The target is a DUF1476 domain-containing protein from Rhodospirillaceae.

Target sequence: MSDPFQEREKAFEAKYEHDEALRFRIITRRNKLLGLWVAGEVGITGADADAYAQDLIEYDLTHAGKTDIVDKVRADLAARGIEMSTHRLELRIAKLLHEAEAQVNAELVGKPSH

Starting minibinder sequence: MSKEELLKEVDRLAEELRKVARKHPDLPGGSFFYIMVAKDAEEIKDGLSKKGLEEIIEILRKFIRELRAQ

Predicted starting complex, target first:
Amino acid sequence: MSDPFQEREKAFEAKYEHDEALRFRIITRRNKLLGLWVAGEVGITGADADAYAQDLIEYDLTHAGKTDIVDKVRADLAARGIEMSTHRLELRIAKLLHEAEAQVNAELVGKPSH
Amino acid sequence: MSKEELLKEVDRLAEELRKVARKHPDLPGGSFFYIMVAKDAEEIKDGLSKKGLEEIIEILRKFIRELRAQ
């Protein structure tokens, strides 16, 4: 019996195990996208949305374990009166990881080397 | 180290990472990802606590060491 969210995270880590700079960029981008999405869910915009995205980037930098960010976001949503299931949040995080991959890899194509 | 000193160290390491990365233009994906890691660190540093700054500093040092081992 496997947790689909954990299986997707394992696949991501295996895919990028030999390119830690790329993995760092993708995870940082995902955390930015996640923070902006969560801000939208609670009605926060502009600089406050950016501040929350920054908070998630720092949280992930300073905390071990990939499931810690799920717990962090669920707690933040609950503090604002929004109950979100772990399953729904994990699906969103997986989607945002895929989007982060696409954005970071598209930047490579658009920026010729010197 | 103070937060101000940590911020200056991030800037120093980001510049060093760019310089080292430019010496390795033939890496898979080129030097671009390391240069963009340096840019990302510079962009996020002002919003980090001292603990966050210490973590990003260690990440930058790790990447510099990895590139120099190439």

All structures and binding effects described here are computed predictions, not laboratory measurements.

## Trial 1: Positions 49 and 59

The binder receives two replacements, S to A at position 49 and I to W at position 59. Loop residue S49 hydrogen-bonds to target E58 through both backbone and side chain, while I59, in helix 3, rests against target F24. For this variant, we expect weaker binding than for the starting design, which remains the baseline.

No reliable bound arrangement emerges. Losing the serine hydroxyl or crowding F24 with tryptophan could be responsible, but the trial cannot separate the two.

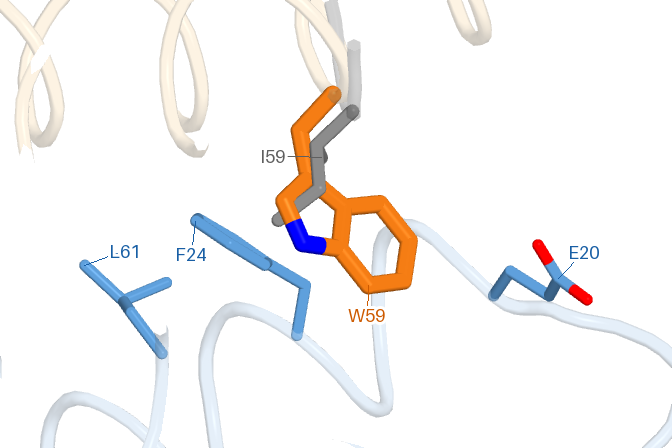
I to W at position 59, with the old side chain gray, the new one orange, and target E20, F24 and L61 blue. In every panel, a dashed line is a polar contact in that particular model; some don't hold up in repeat predictions, and the text doesn't count them.

## Trial 2: Position 56

The replacement is I to L at position 56, where the binder's helix 3 meets target F24. Adding it should make binding tighter, and the variant becomes the baseline.

L56 contacts the same ring. Leucine branches farther from the backbone than isoleucine, so it may fit F24 more comfortably and better support the helix.

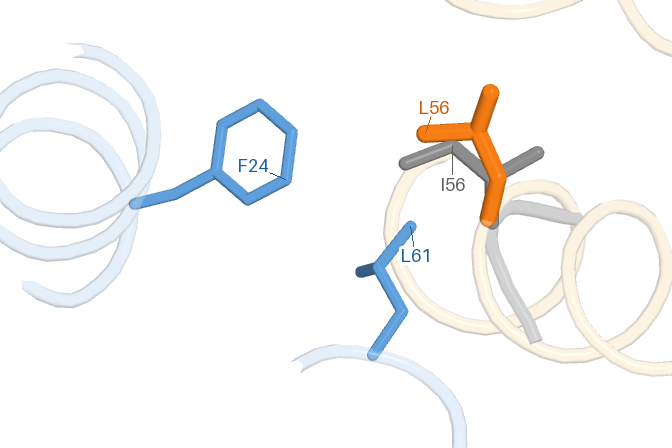
I to L at position 56, with target F24 and L61.

## Trial 3: Position 52

G to H at position 52 adds a side chain where helix 3 grazes target E58, L61 and T62. Here the replacement sharply lowers predicted binding and is dropped.

The variant cannot be placed on the target with confidence. Glycine probably permits a close approach that leaves no room for a histidine ring.

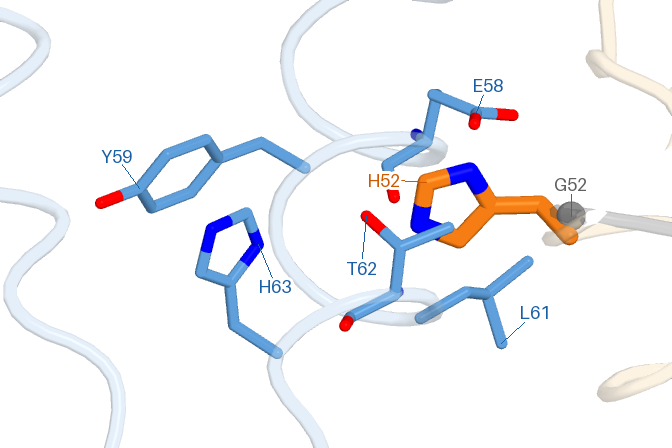
G to H at position 52, laid onto the earlier design's pose, with target E58, L61 and T62.

## Trial 4: Position 36

M to Y at position 36 alters a helix 2 residue that lies against target R25. With this replacement, the target is expected to find the binder an essentially unchanged partner, so the baseline keeps M36.

Y36 retains the R25 contact and also reaches target L108. Either side chain can apparently cover the arginine's hydrocarbon stem, and the extra contact brings no clear benefit.

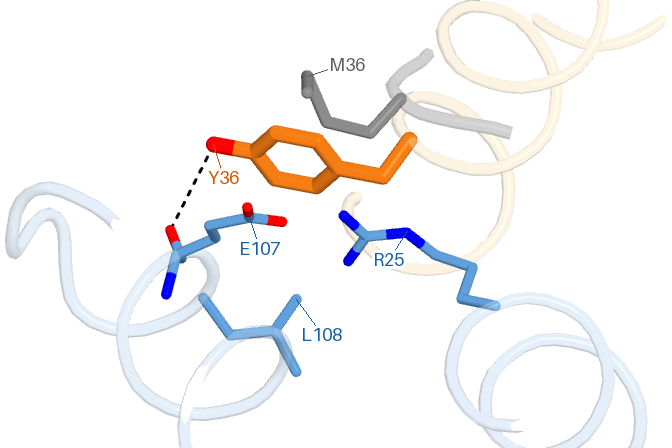
M to Y at position 36, with target R25, E107 and L108.

## Trial 5: Position 63

F to A at position 63 removes a helix 3 ring that contacts target E20, A21 and F24. The predicted consequence is that binding improves greatly, and this variant becomes the baseline.

A63 only brushes target A21, but binder I44 now reaches target F24, and binder I59 and K62 settle against target E20. That glutamate loses its salt bridge to K62, along with its unfavorable proximity to binder E66. The bulky ring may have been holding the surrounding surfaces apart.

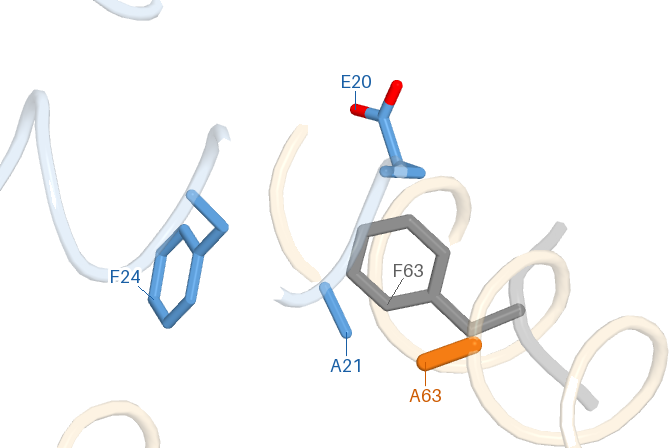
F to A at position 63, with target E20, A21 and F24.

## Trial 6: Position 47

G to K at position 47 changes a loop residue in faint contact with target Q54. We expect this variant to bind more weakly than the baseline, and G47 stays.

K47 lies against Q54, binder K62 gains bonds to target E17 and E20, and binder A63 meets target A21 more fully. However, binder M36 loses target R25. That loss, or strain in a loop shape suited to glycine, may outweigh the gains.

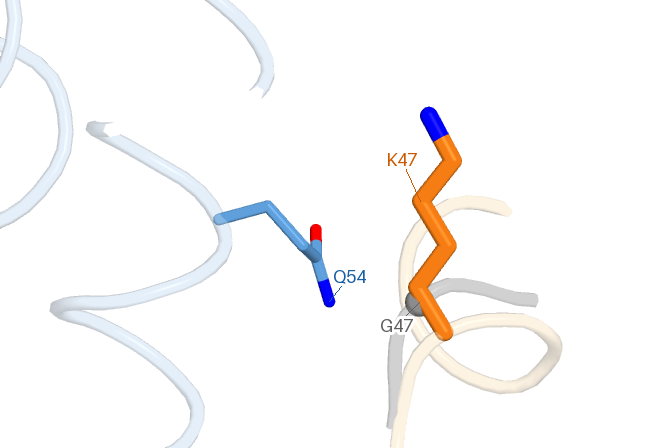
G to K at position 47, with target Q54.

## Trial 7: Position 37

V to Q at position 37 replaces a helix 2 residue nestled among target A21, F24 and R25. Introducing it should make binding much weaker, so the baseline stands.

The prediction yields no dependable complex. Glutamine is longer than valine and polar, and probably fits poorly against this close, largely nonpolar surface.

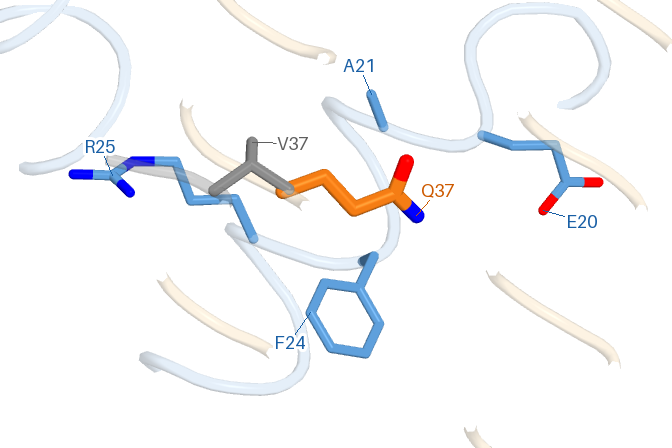
V to Q at position 37, with target A21, F24 and R25.

## Trial 8: Position 26

D to Y at position 26 affects a loop residue with no consistent target contact. Here the replacement keeps predicted binding about steady and is not carried forward.

Y26 also finds no lasting partner, which likely explains why exchanging a charge for an aromatic ring matters so little.

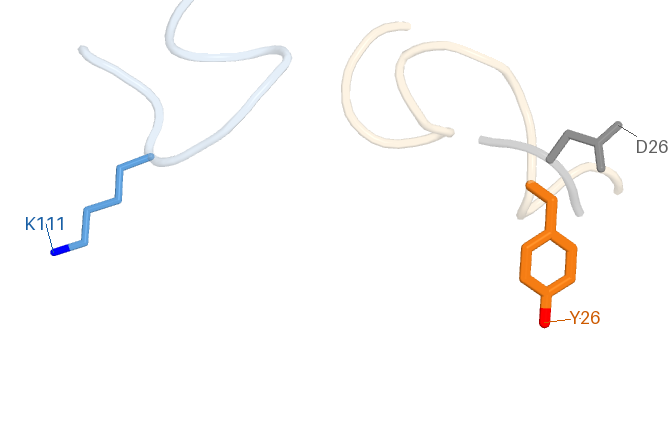
D to Y at position 26, with target K111.

## Trial 9: Position 48

L to M at position 48 changes a loop residue seated against target E58 and L61. If it is introduced, the target should find the binder a far looser partner. The baseline retains L48.

M48 touches the same two residues, while binder I59 loses contact with target E20. These contacts hardly explain so large an effect, though flexible methionine may fill the site less snugly than branched leucine.

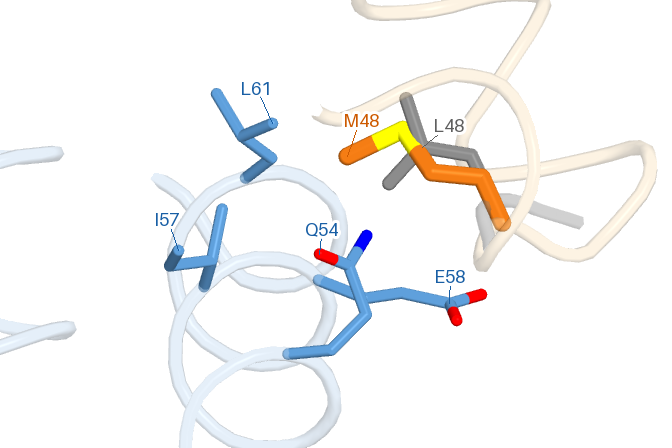
L to M at position 48, with target I57, E58 and L61.

## Trial 10: Position 49

S to Y at position 49 replaces the loop serine that hydrogen-bonds to target E58. The computed consequence is that binding worsens greatly, and the serine is kept.

No trustworthy binding geometry is found. Tyrosine carries its hydroxyl on a large ring, probably too far out to reproduce serine's bond. A need for that bond would also fit the result with alanine in trial 1.

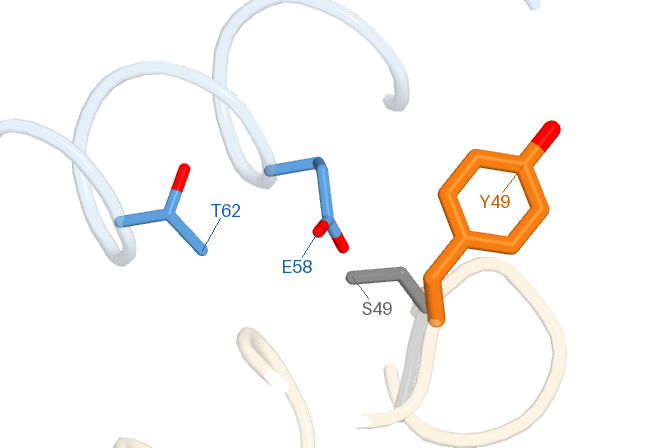
S to Y at position 49, with target E58 and T62.

## Trial 11: Position 27

L to W at position 27 enlarges a loop residue that makes no stable contact with the target. For this variant, we expect binding on par with the baseline, which stays as it is.

W27 just reaches H114 at the end of the target chain. Such a glancing contact probably buries too little surface to matter.

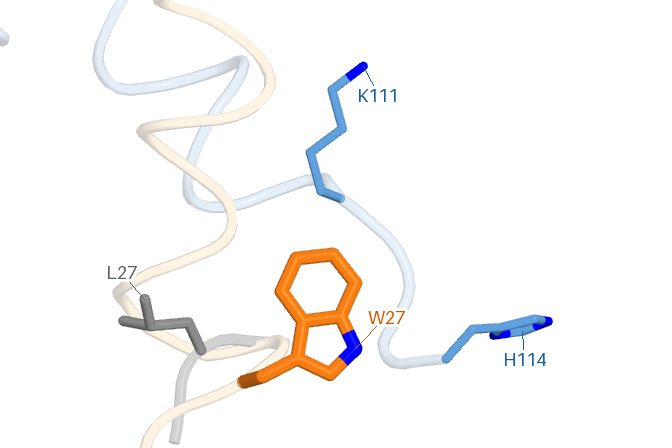
L to W at position 27, with target K111 and H114.

## Trial 12: Position 48

L to N at position 48 puts a polar amide where leucine meets target E58 and L61. Adding it should make binding far weaker, and it is set aside.

N48 keeps E58 but loses L61, and binder I59 separates from target E20. Lost hydrophobic contact may contribute, but methionine also fares poorly, which suggests that leucine's shape matters as well.

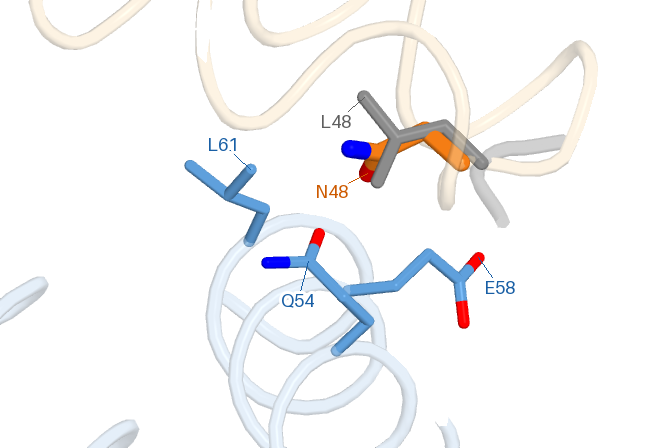
L to N at position 48, with target Q54, E58 and L61.

## Trial 13: Positions 33 and 37

Helix 2 receives F to N at position 33 and V to A at position 37. In the baseline, F33 contacts target A21, L22, R25 and L108, and V37 contacts target A21, F24 and R25. Here the pair raises predicted binding, and both replacements enter the baseline.

N33 keeps L22 and L108 and hydrogen-bonds to R25, while A37 keeps A21 and R25. Binder A41 now meets target F24, binder F32 reaches target K111, and binder K62 forms a salt bridge with target E20. Binder E66 also moves away from the like-charged target D19. Smaller side chains may let the helix seat better, although neither replacement can be credited alone.

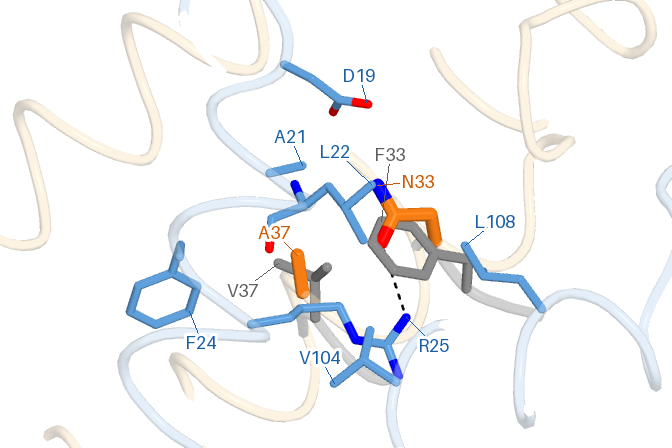
F to N at position 33 and V to A at position 37, with target A21, L22, F24, R25 and L108.

## Trial 14: Position 32

F to N at position 32 removes a helix 2 ring lying against target E107 and K111. With this replacement, the target should find the binder much the same partner, and F32 remains in the baseline.

N32 only skims target L108 and K111, suggesting that the ring's contacts contribute little.

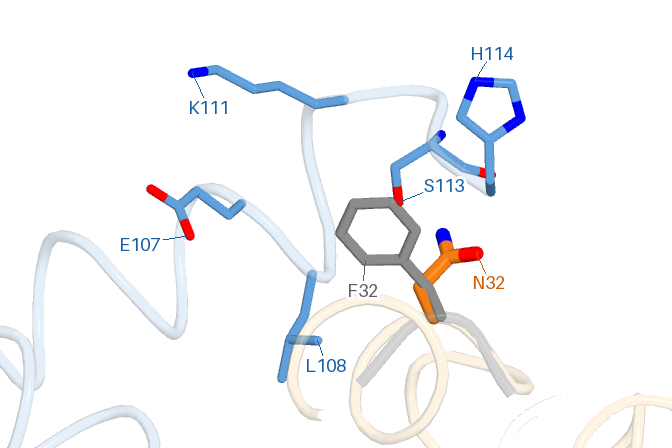
F to N at position 32, with target E107, L108 and K111.

## Trial 15: Position 51

K to R at position 51 alters a helix 3 residue that touches target T62 and hydrogen-bonds to its backbone. The prediction is that binding holds, so the baseline is unchanged.

R51 preserves both interactions, while binder E66 comes near the like-charged target D19. Either long, positive side chain appears adequate here.

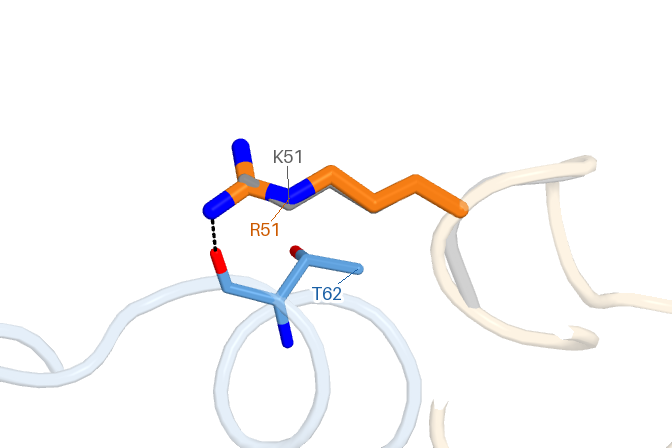
K to R at position 51, with target T62.

## Trial 16: Positions 32 and 52

This trial combines F to W at position 32 with G to N at position 52. F32 rests on target E107 and K111, and G52 lightly contacts target E58, L61 and T62. We expect far weaker binding than the baseline's, and neither replacement is kept.

W32 hydrogen-bonds to the E107 backbone and contacts target L108, K111 and P112. N52 meets E58 and hydrogen-bonds to T62, but binder S49 loses its side-chain bond to E58, and binder K51 its bond to the T62 backbone. Crowding at position 52 would agree with trial 3, though an effect of tryptophan cannot be excluded.

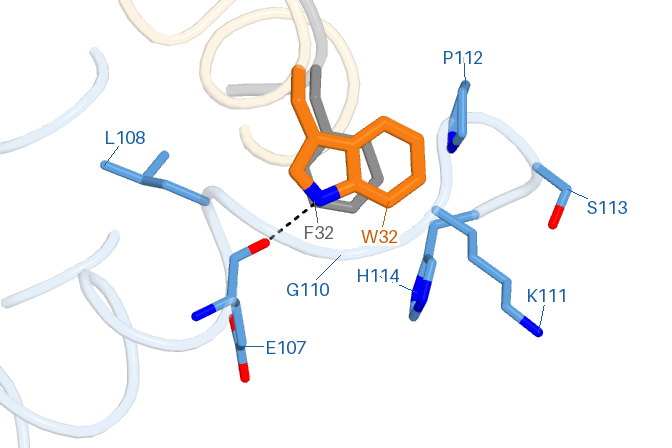
F to W at position 32, with target E107, L108, K111 and P112.

## Final design and target preferences

The best design comes from trial 13 and is predicted to bind far better than the start. It carries N33, A37, L56 and A63, and its interface is modelled with confidence.

Final sequence: MSKEELLKEVDRLAEELRKVARKHPDLPGGSFNYIMAAKDAEEIKDGLSKKGLEELIEILRKAIRELRAQ

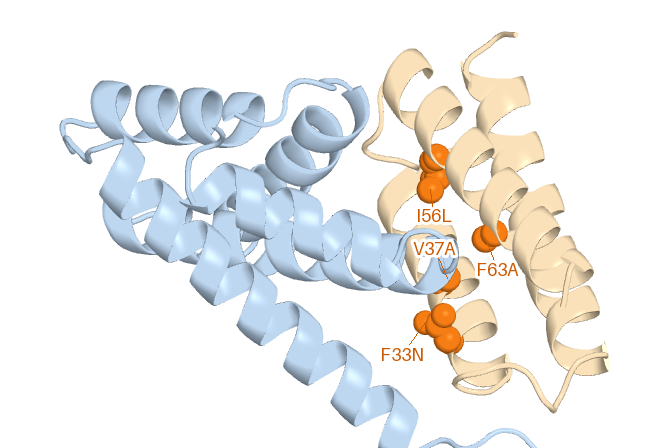
The final complex, with the target pale blue, the binder pale orange, and side chains that differ from the start as orange spheres.

The predictions favor close fit over bulk. Target F24 is surrounded by the binder's nonpolar A41, I44, L56 and I59, with leucine preferred to isoleucine at 56. Opposite target A21, alanine is strongly preferred to phenylalanine at binder position 63, and A37 is favored together with N33, whereas glutamine at 37 is best avoided. Polar contacts border this patch: binder N33 and D40 engage target R25, and binder K62 pairs with target E20, although positions 40 and 62 are untested.

Near target E58, L61 and T62, the predictions favor a binder with glycine at 47 and 52, leucine at 48, a hydrogen-bonding serine at 49, and lysine or arginine at 51. Larger aromatic residues at binder positions 26, 27 and 36 offer no clear predicted gain. The main changes to avoid are adding side chains at the two glycines and disturbing L48 or S49, even when a replacement creates new contacts.